Engineer: The target is a bacterial XRE family transcriptional regulator: MPSKPKPLQEIVAENVRRERTSLGISQEEFAARCGYHRTYIGAIERAERNITLSTLEALAAALKLDIKELLVRHD

The starting design is an antibody Fv: VH: QVQLQESGPGLVKPSQTLSLTCTVSGYSITGLGEWNWIRQHPGKGLEWIGYILSVGYTSYNPSLKSRVTISRDTSKNQFSLKLSSVTAADTAVYYCARSTYGTSYWGQGTLVTVSS VL: DVVMTQSPLSLPVTLGQPASISCRSSQSLLRKGGYRFLEWFQQRPGQSPRLLIYGASNRASGVPDRFSGSGSGTDFTLKISRVEAEDVGVYYCYQRLRSQETFGQGTKLEIK

The predicted pose of the binder on its target:
Amino acid sequence: MPSKPKPLQEIVAENVRRERTSLGISQEEFAARCGYHRTYIGAIERAERNITLSTLEALAAALKLDIKELLVRHD
Amino acid sequence: QVQLQESGPGLVKPSQTLSLTCTVSGYSITGLGEWNWIRQHPGKGLEWIGYILSVGYTSYNPSLKSRVTISRDTSKNQFSLKLSSVTAADTAVYYCARSTYGTSYWGQGTLVTVSS
Amino acid sequence: DVVMTQSPLSLPVTLGQPASISCRSSQSLLRKGGYRFLEWFQQRPGQSPRLLIYGASNRASGVPDRFSGSGSGTDFTLKISRVEAEDVGVYYCYQRLRSQETFGQGTKLEIK
Repeated sequence: MPSKPKPLQEIVAENVRRERTSLGISQEEFAARCGYHRTYIGAIERAERNITLSTLEALAAALKLDIKELLVRHD
Repeated sequence: QVQLQESGPGLVKPSQTLSLTCTVSGYSITGLGEWNWIRQHPGKGLEWIGYILSVGYTSYNPSLKSRVTISRDTSKNQFSLKLSSVTAADTAVYYCARSTYGTSYWGQGTLVTVSS
Repeated sequence: DVVMTQSPLSLPVTLGQPASISCRSSQSLLRKGGYRFLEWFQQRPGQSPRLLIYGASNRASGVPDRFSGSGSGTDFTLKISRVEAEDVGVYYCYQRLRSQETFGQGTKLEIK
């Protein structure tokens, strides 16, 4: 089978989890920075949610990132 | 263009609470960014005090944490610093600033002197 | 807590000559995505600080290209390729890692 592009929802989930864990902060602390419940953060990091652009902005701000860093594909 | 302006008393007596307000124009404090307080002691360097995020989450310098409260009033587009139990060591120029990745906007600073 | 240590603390320079300021962090600032937590500020006499460099090496908007930043691990450098009279002031490195944001001591640049 030809390669399949990874859905953006999965890319964002992986980037969020990687960046959060790299900073050494828990899902609870990250949720507090975003103004979300921890279970919503968990669902995002498991690629269980198709998030809004406003949510993406809040996630990037809480990670101290340019929003485009959450959209970068990794090989 | 985002502008920030500090205001408050320039003289505070020891043991009292230092109280400053940052008035923001050209951007809503409910917008994204870290809304910071920073101070600079006379003839010395910069010291980060803390910030508040748009959602109300605060983070404070551990050395000041027990005495610091940062809050906001979104209806006035202002955020504020309270520093309790001040001493002469708290004499400094106090700055408010908005920080994002790659941008930083500062107020002009206001001198607060702690003296009997 | 992340301690930022600058050298030199005082830097007299002849107009038109290069200048170099070092900053060392007590912990690595390398994370996935690079050094996004390392910044440099300039404070001219009587003025508020302004952002010069973010992410260790990116010039902020309006900053002349004679300013450049570099570094790896715990060691960072701000360079001015040709010092001008308007560059007089104090330069600070700064880290924004997590909830521990700290400045270096500052380096006072003067024209000799």

How does it sit?

Analyst: All structures and binding effects here come from computation, not measurement. Numbering runs sequentially along each chain. Heavy CDR-H2 lies over target Glu29 and Ala32 through Gly35, while light CDR-L1 meets target Arg18, Glu19, Ser22 and Leu23. Both chains converge on target Lys64, which forms salt bridges with heavy Glu34 and light Glu101.

Engineer: The first candidate has tyrosine in place of light Arg31 and histidine in place of light Arg96. Is predicted binding up, down or flat?

Analyst: Sharply down. In the parent, Arg31 hydrogen-bonds to the backbone of target Ser22, and Arg96 uses its own backbone to bond to target Lys64. The candidate has no reliable placement, so neither change can be singled out.

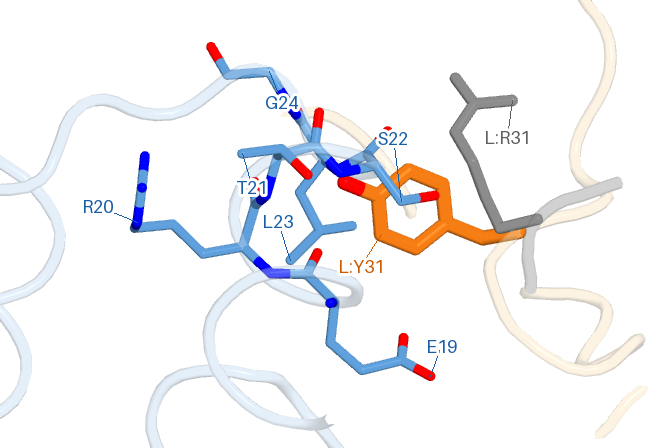
Tyrosine in place of light Arg31, overlaid on the parent's pose near target Glu19, Ser22 and Leu23, with the old side chain gray, the new orange and the target blue. Dashes in these pictures mark polar contacts in a single prediction; the description keeps to bonds found in a majority of the models.

Engineer: What's the predicted outcome of tyrosine in place of light Arg31 with serine in place of light Lys32?

Analyst: A large reduction, with the pose again uncertain. The parent's Lys32 rests against target Arg18. Removing neighboring positive charges near target Glu19 may be costly.

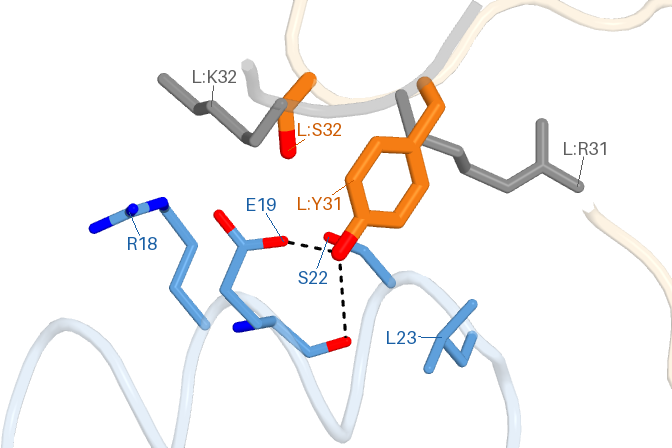
Tyrosine and serine in place of light Arg31 and Lys32, with target Arg18, Glu19, Ser22 and Leu23.

Engineer: Is serine in place of light Arg96, with aspartate in place of light Ser99, a predicted improvement?

Analyst: No, it's a long step backward, and no dependable pose emerges. Ser99 only grazes target Arg33 in the parent. Aspartate there might repel target Glu29, or losing Arg96 might unsettle the loop that holds target Lys64.

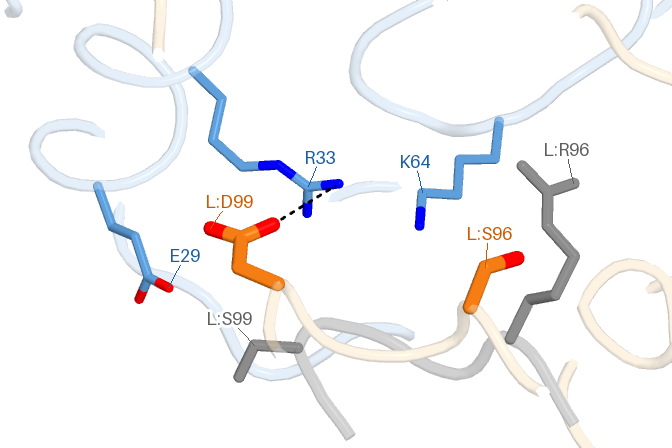
Serine and aspartate in place of light Arg96 and Ser99, with target Glu29, Arg33 and Lys64.

Engineer: Up, down or flat for threonine in place of heavy Val55 and glutamine in place of light Ser99?

Analyst: Predicted binding is up, by a lot. Threonine keeps valine's branched shape and its packing on target Cys34 and Gly35, but brings a hydroxyl and bonds to the backbone of target Ala32 and Arg33. Glutamine reaches farther than serine, touching target Ile25 and hydrogen-bonding to target Glu29. Light Arg98 loses its backbone bond to target Lys64. Either change could supply the gain, and both enter the parent.

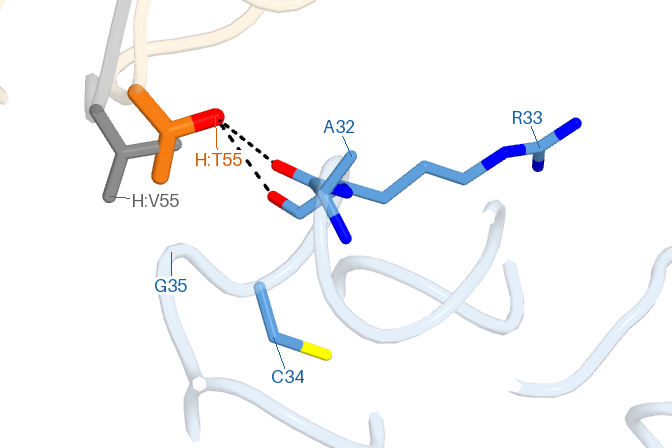
Threonine in place of heavy Val55, with target Ala32, Arg33, Cys34 and Gly35.

Engineer: What comes of phenylalanine in place of heavy Leu32 and methionine in place of heavy Glu34?

Analyst: A reduction in predicted binding. Leucine lies against target Glu57, Ala58 and Ala61, whereas the bulkier ring meets Ala60, Ala61 and Ile67 in a shifted pose. Methionine still touches target Lys64 but, being uncharged, cannot keep the salt bridge.

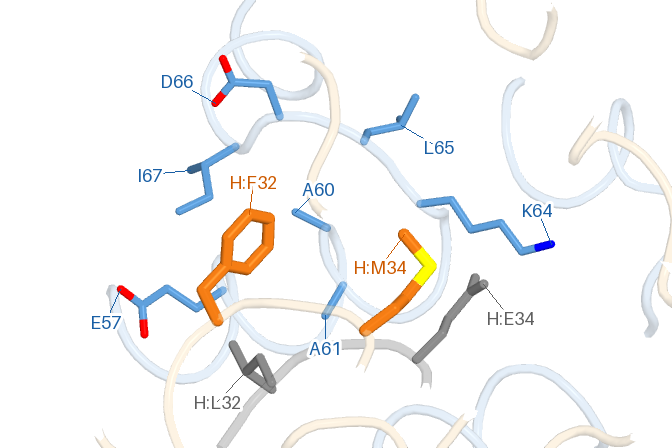
Phenylalanine and methionine in place of heavy Leu32 and Glu34, with target Glu57, Ala60, Ala61, Lys64 and Ile67.

Engineer: Does methionine in place of heavy Leu32, with phenylalanine in place of heavy Tyr57, improve on the parent?

Analyst: No, it's predicted to fall far behind. Methionine retains only target Ala61 from leucine's patch. Phenylalanine still covers target Ala32 and Arg33, but lacks the hydroxyl for tyrosine's bond to target Glu29. Both losses plausibly contribute.

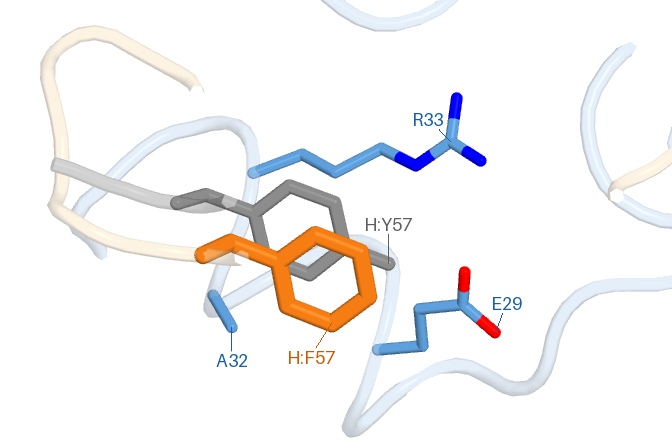
Phenylalanine in place of heavy Tyr57, with target Glu29, Ala32 and Arg33.

Engineer: Which way does predicted binding go with valine in place of heavy Leu32 and glutamine in place of heavy Tyr101?

Analyst: Steeply down. Neither new residue keeps a lasting hold on the target, so leucine's helix contacts disappear along with tyrosine's packing on target Lys64, Leu65 and Asp66. Valine may be too short, or glutamine too polar.

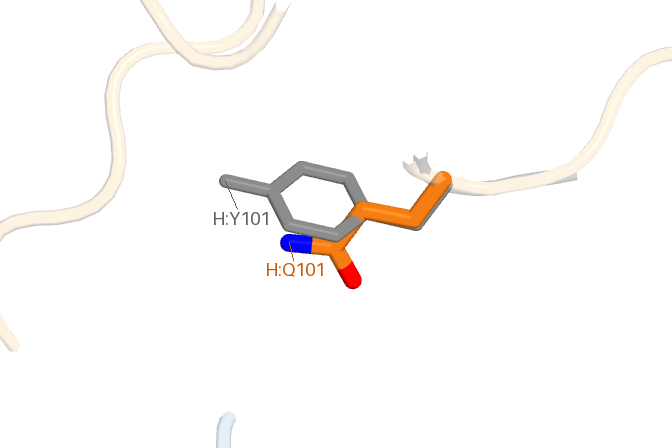
Glutamine in place of heavy Tyr101, with the parent overlaid on the new pose and no target residue near enough to draw.

Engineer: What's the expected outcome of alanine in place of light Leu97?

Analyst: An improvement, and it joins the parent. Both residues merely brush target Ser22 and Leu23, so local contacts don't explain it. Elsewhere, heavy Tyr51 and light Gln99 gain hydrogen bonds to target Arg33, and light Arg98 recovers its bond to target Lys64. Perhaps the smaller side chain lets CDR-L3 settle.

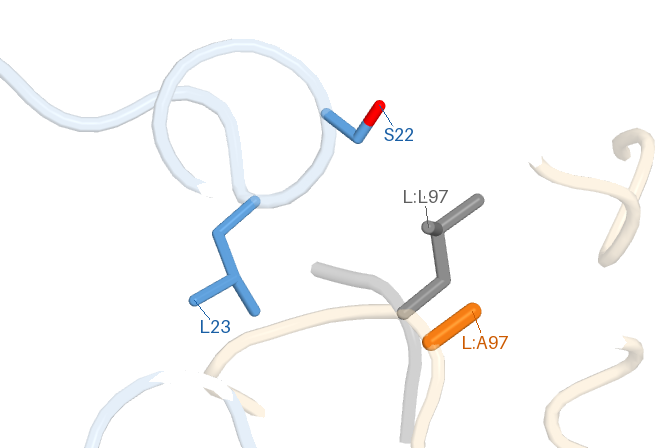
Alanine in place of light Leu97, with target Ser22 and Leu23.

Engineer: Is glycine in place of light Arg31, with aspartate in place of light Arg96, predicted to do better?

Analyst: No, much worse, and its position on the target is unresolved. The parent's Arg31 now forms a salt bridge with target Glu19, which glycine cannot. Arg96 bonds to target Lys64 through its backbone, so any role for its side chain is presumably in loop shape or charge.

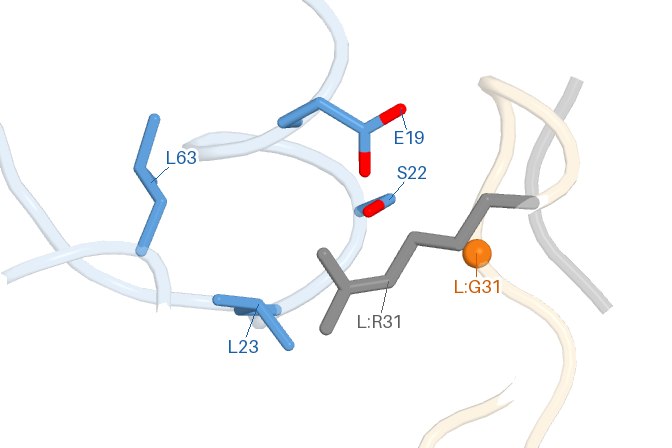
Glycine in place of light Arg31, with target Glu19, Ser22, Leu23 and Leu63.

Engineer: Up, down or flat with tyrosine in place of light Arg31 and serine in place of light Ala97?

Analyst: Far down in the predictions, without a trustworthy pose. Ala97 hardly meets the target, so suspicion falls on losing arginine's pairing with target Glu19. That fits every Arg31 replacement so far, though none comes alone.

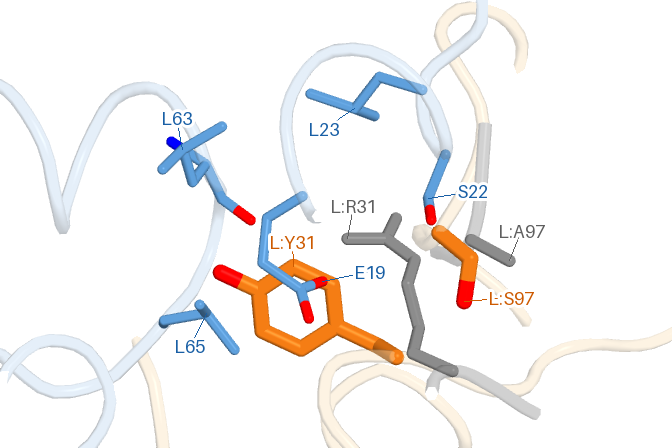
Tyrosine and serine in place of light Arg31 and Ala97, overlaid on the parent's pose near target Glu19, Ser22, Leu23 and Leu63.

Engineer: What's the result of lysine in place of heavy Tyr57 and lysine in place of light Arg98?

Analyst: A large predicted reduction, with no clear docking arrangement. The parent's Tyr57 bonds to target Glu29 and covers target Ala32 and Arg33, while Arg98's backbone binds target Lys64. Trading the ring for a positive charge beside Arg33 looks the harsher change, but that is an inference.

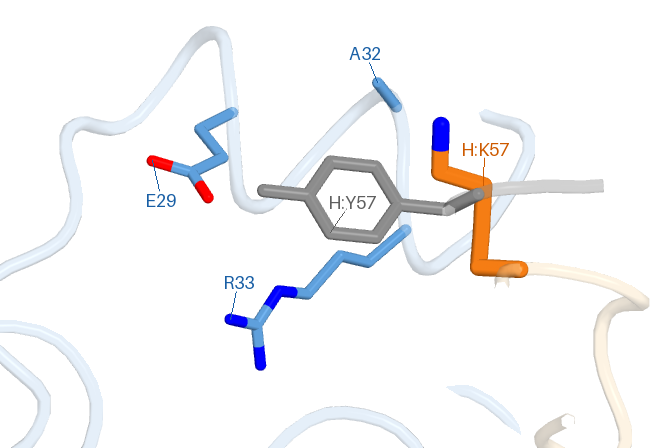
Lysine in place of heavy Tyr57, with target Glu29, Ala32 and Arg33.

Engineer: Does asparagine in place of light Tyr35, with arginine in place of light Gln99, beat the parent?

Analyst: Yes, it's a predicted improvement, and both are carried forward. Asparagine keeps a hydrogen bond to target Glu69 but gives up tyrosine's contacts with target Glu19, Leu65 and His74. Arginine drops glutamine's contacts with target Ile25 and Arg33, yet makes a salt bridge with target Glu29 and bonds to the backbone of target Gly24. That charge pairing may drive the gain, though the changes aren't separated.

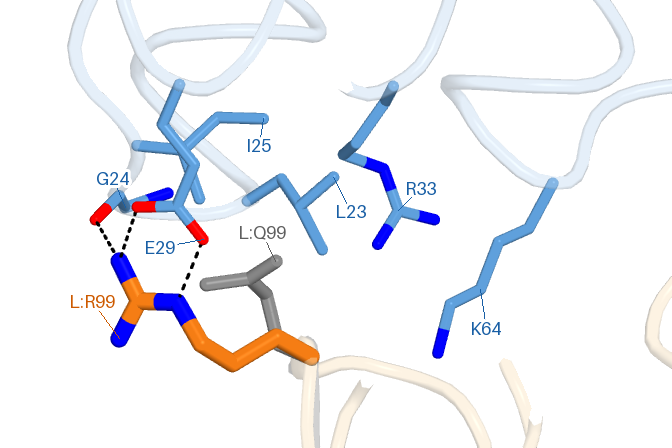
Arginine in place of light Gln99, with target Gly24, Ile25, Glu29 and Arg33.

Engineer: Is predicted binding up, down or flat after valine in place of heavy Tyr101?

Analyst: Flat, so tyrosine stays. Valine lies against target Leu65 and Asp66 just as tyrosine does. Modest nonpolar packing seems sufficient here, which also fits the poor showing of the glutamine candidate.

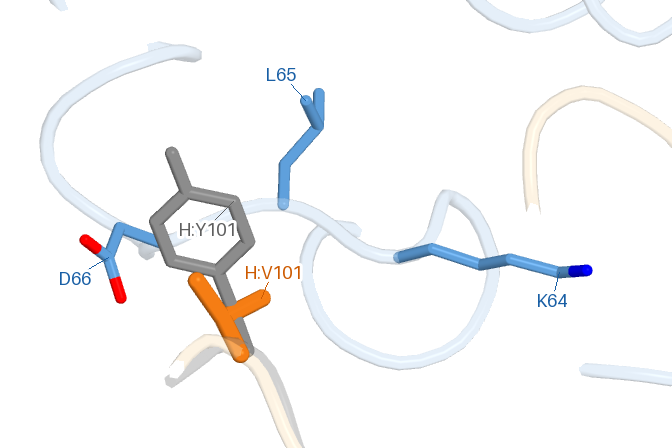
Valine in place of heavy Tyr101, with target Lys64, Leu65 and Asp66.

Engineer: What's the predicted outcome of lysine in place of heavy Tyr51?

Analyst: A large reduction from this change alone, leaving the pose in doubt. Tyrosine hydrogen-bonds to target Arg33. Lysine removes the ring and hydroxyl and brings a positive charge near target Arg33 and Lys64, probably a poor match.

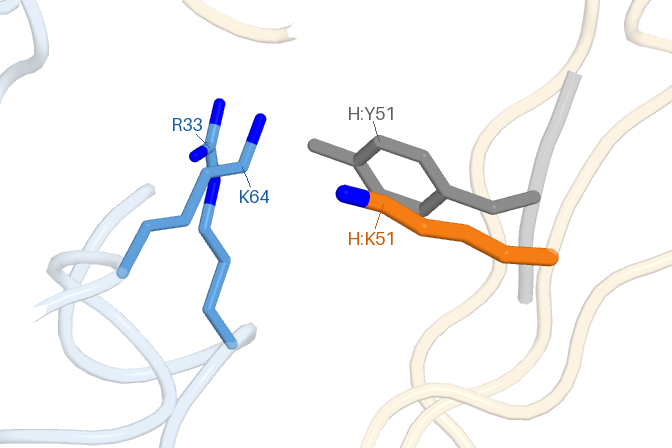
Lysine in place of heavy Tyr51, with target Arg33 and Lys64.

Engineer: Is glutamine in place of heavy Leu53, with tryptophan in place of light Phe37, an improvement?

Analyst: No, it's a major predicted setback, with no convincing fit. In the parent, Leu53 leans on target Arg33, and Phe37 on target Lys64 and Leu65. Glutamine may weaken nonpolar packing, or tryptophan may crowd its site.

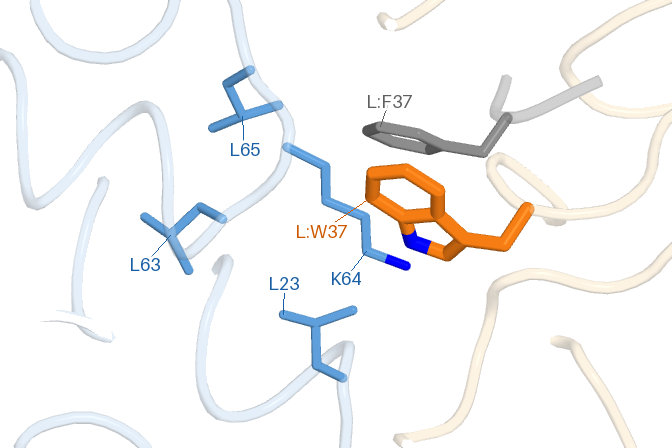
Tryptophan in place of light Phe37, with target Leu23, Leu63, Lys64 and Leu65.

Engineer: And which direction for leucine in place of heavy Tyr51 with histidine in place of light Asn35?

Analyst: Predicted binding is far down. Neither newcomer stays in touch with the target, so the bonds to target Arg33 and Glu69 vanish. As with lysine, losing tyrosine's bond at heavy position 51 may matter, although histidine could share the blame.

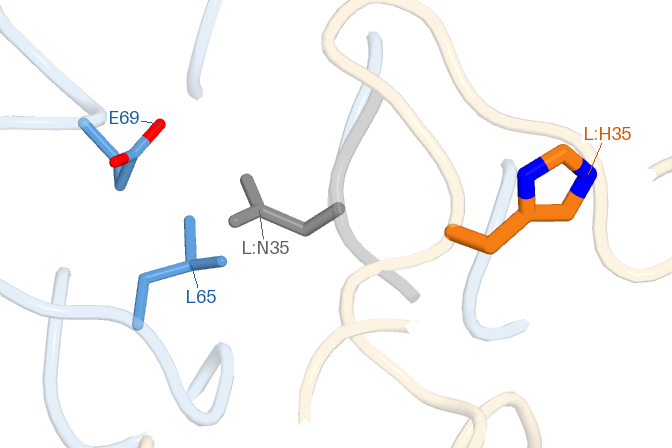
Histidine in place of light Asn35, with target Leu65 and Glu69.

Engineer: Which design comes out best overall?

Analyst: The one with heavy Thr55 and light Asn35, Ala97 and Arg99, predicted to bind far better than the start through a confidently modelled interface: VH: QVQLQESGPGLVKPSQTLSLTCTVSGYSITGLGEWNWIRQHPGKGLEWIGYILSTGYTSYNPSLKSRVTISRDTSKNQFSLKLSSVTAADTAVYYCARSTYGTSYWGQGTLVTVSS VL: DVVMTQSPLSLPVTLGQPASISCRSSQSLLRKGGNRFLEWFQQRPGQSPRLLIYGASNRASGVPDRFSGSGSGTDFTLKISRVEAEDVGVYYCYQRARRQETFGQGTKLEIK

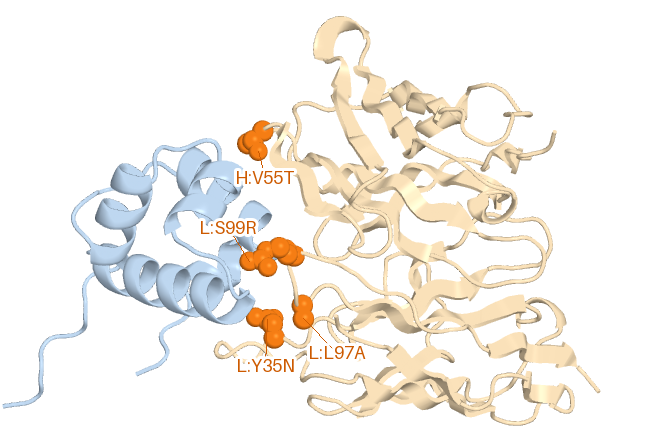
The final complex, with the target pale blue, the binder pale orange and side chains that differ from the start as orange spheres.

Engineer: What does this target want from a binder?

Analyst: The predictions favor matched charges: light Arg31 at target Glu19, light Arg99 at target Glu29, and heavy Glu34 and light Glu101 at target Lys64, which also bonds to the backbones of light Arg96 and Arg98. Along target Glu29 to Gly35, they favor hydroxyl-bearing heavy Tyr51, Thr55 and Tyr57. Heavy Leu32, heavy Leu53 and light Phe37 supply nonpolar packing, and light Asn35 offers target Glu69 a hydrogen bond. A small residue suits light position 97, while heavy position 101 accepts tyrosine or valine.

They disfavor lysine at heavy position 51 most directly. On the less certain evidence of paired changes, they also argue against removing light Arg31 or Arg96, replacing heavy Leu32, or giving up the ring or hydroxyl of heavy Tyr57.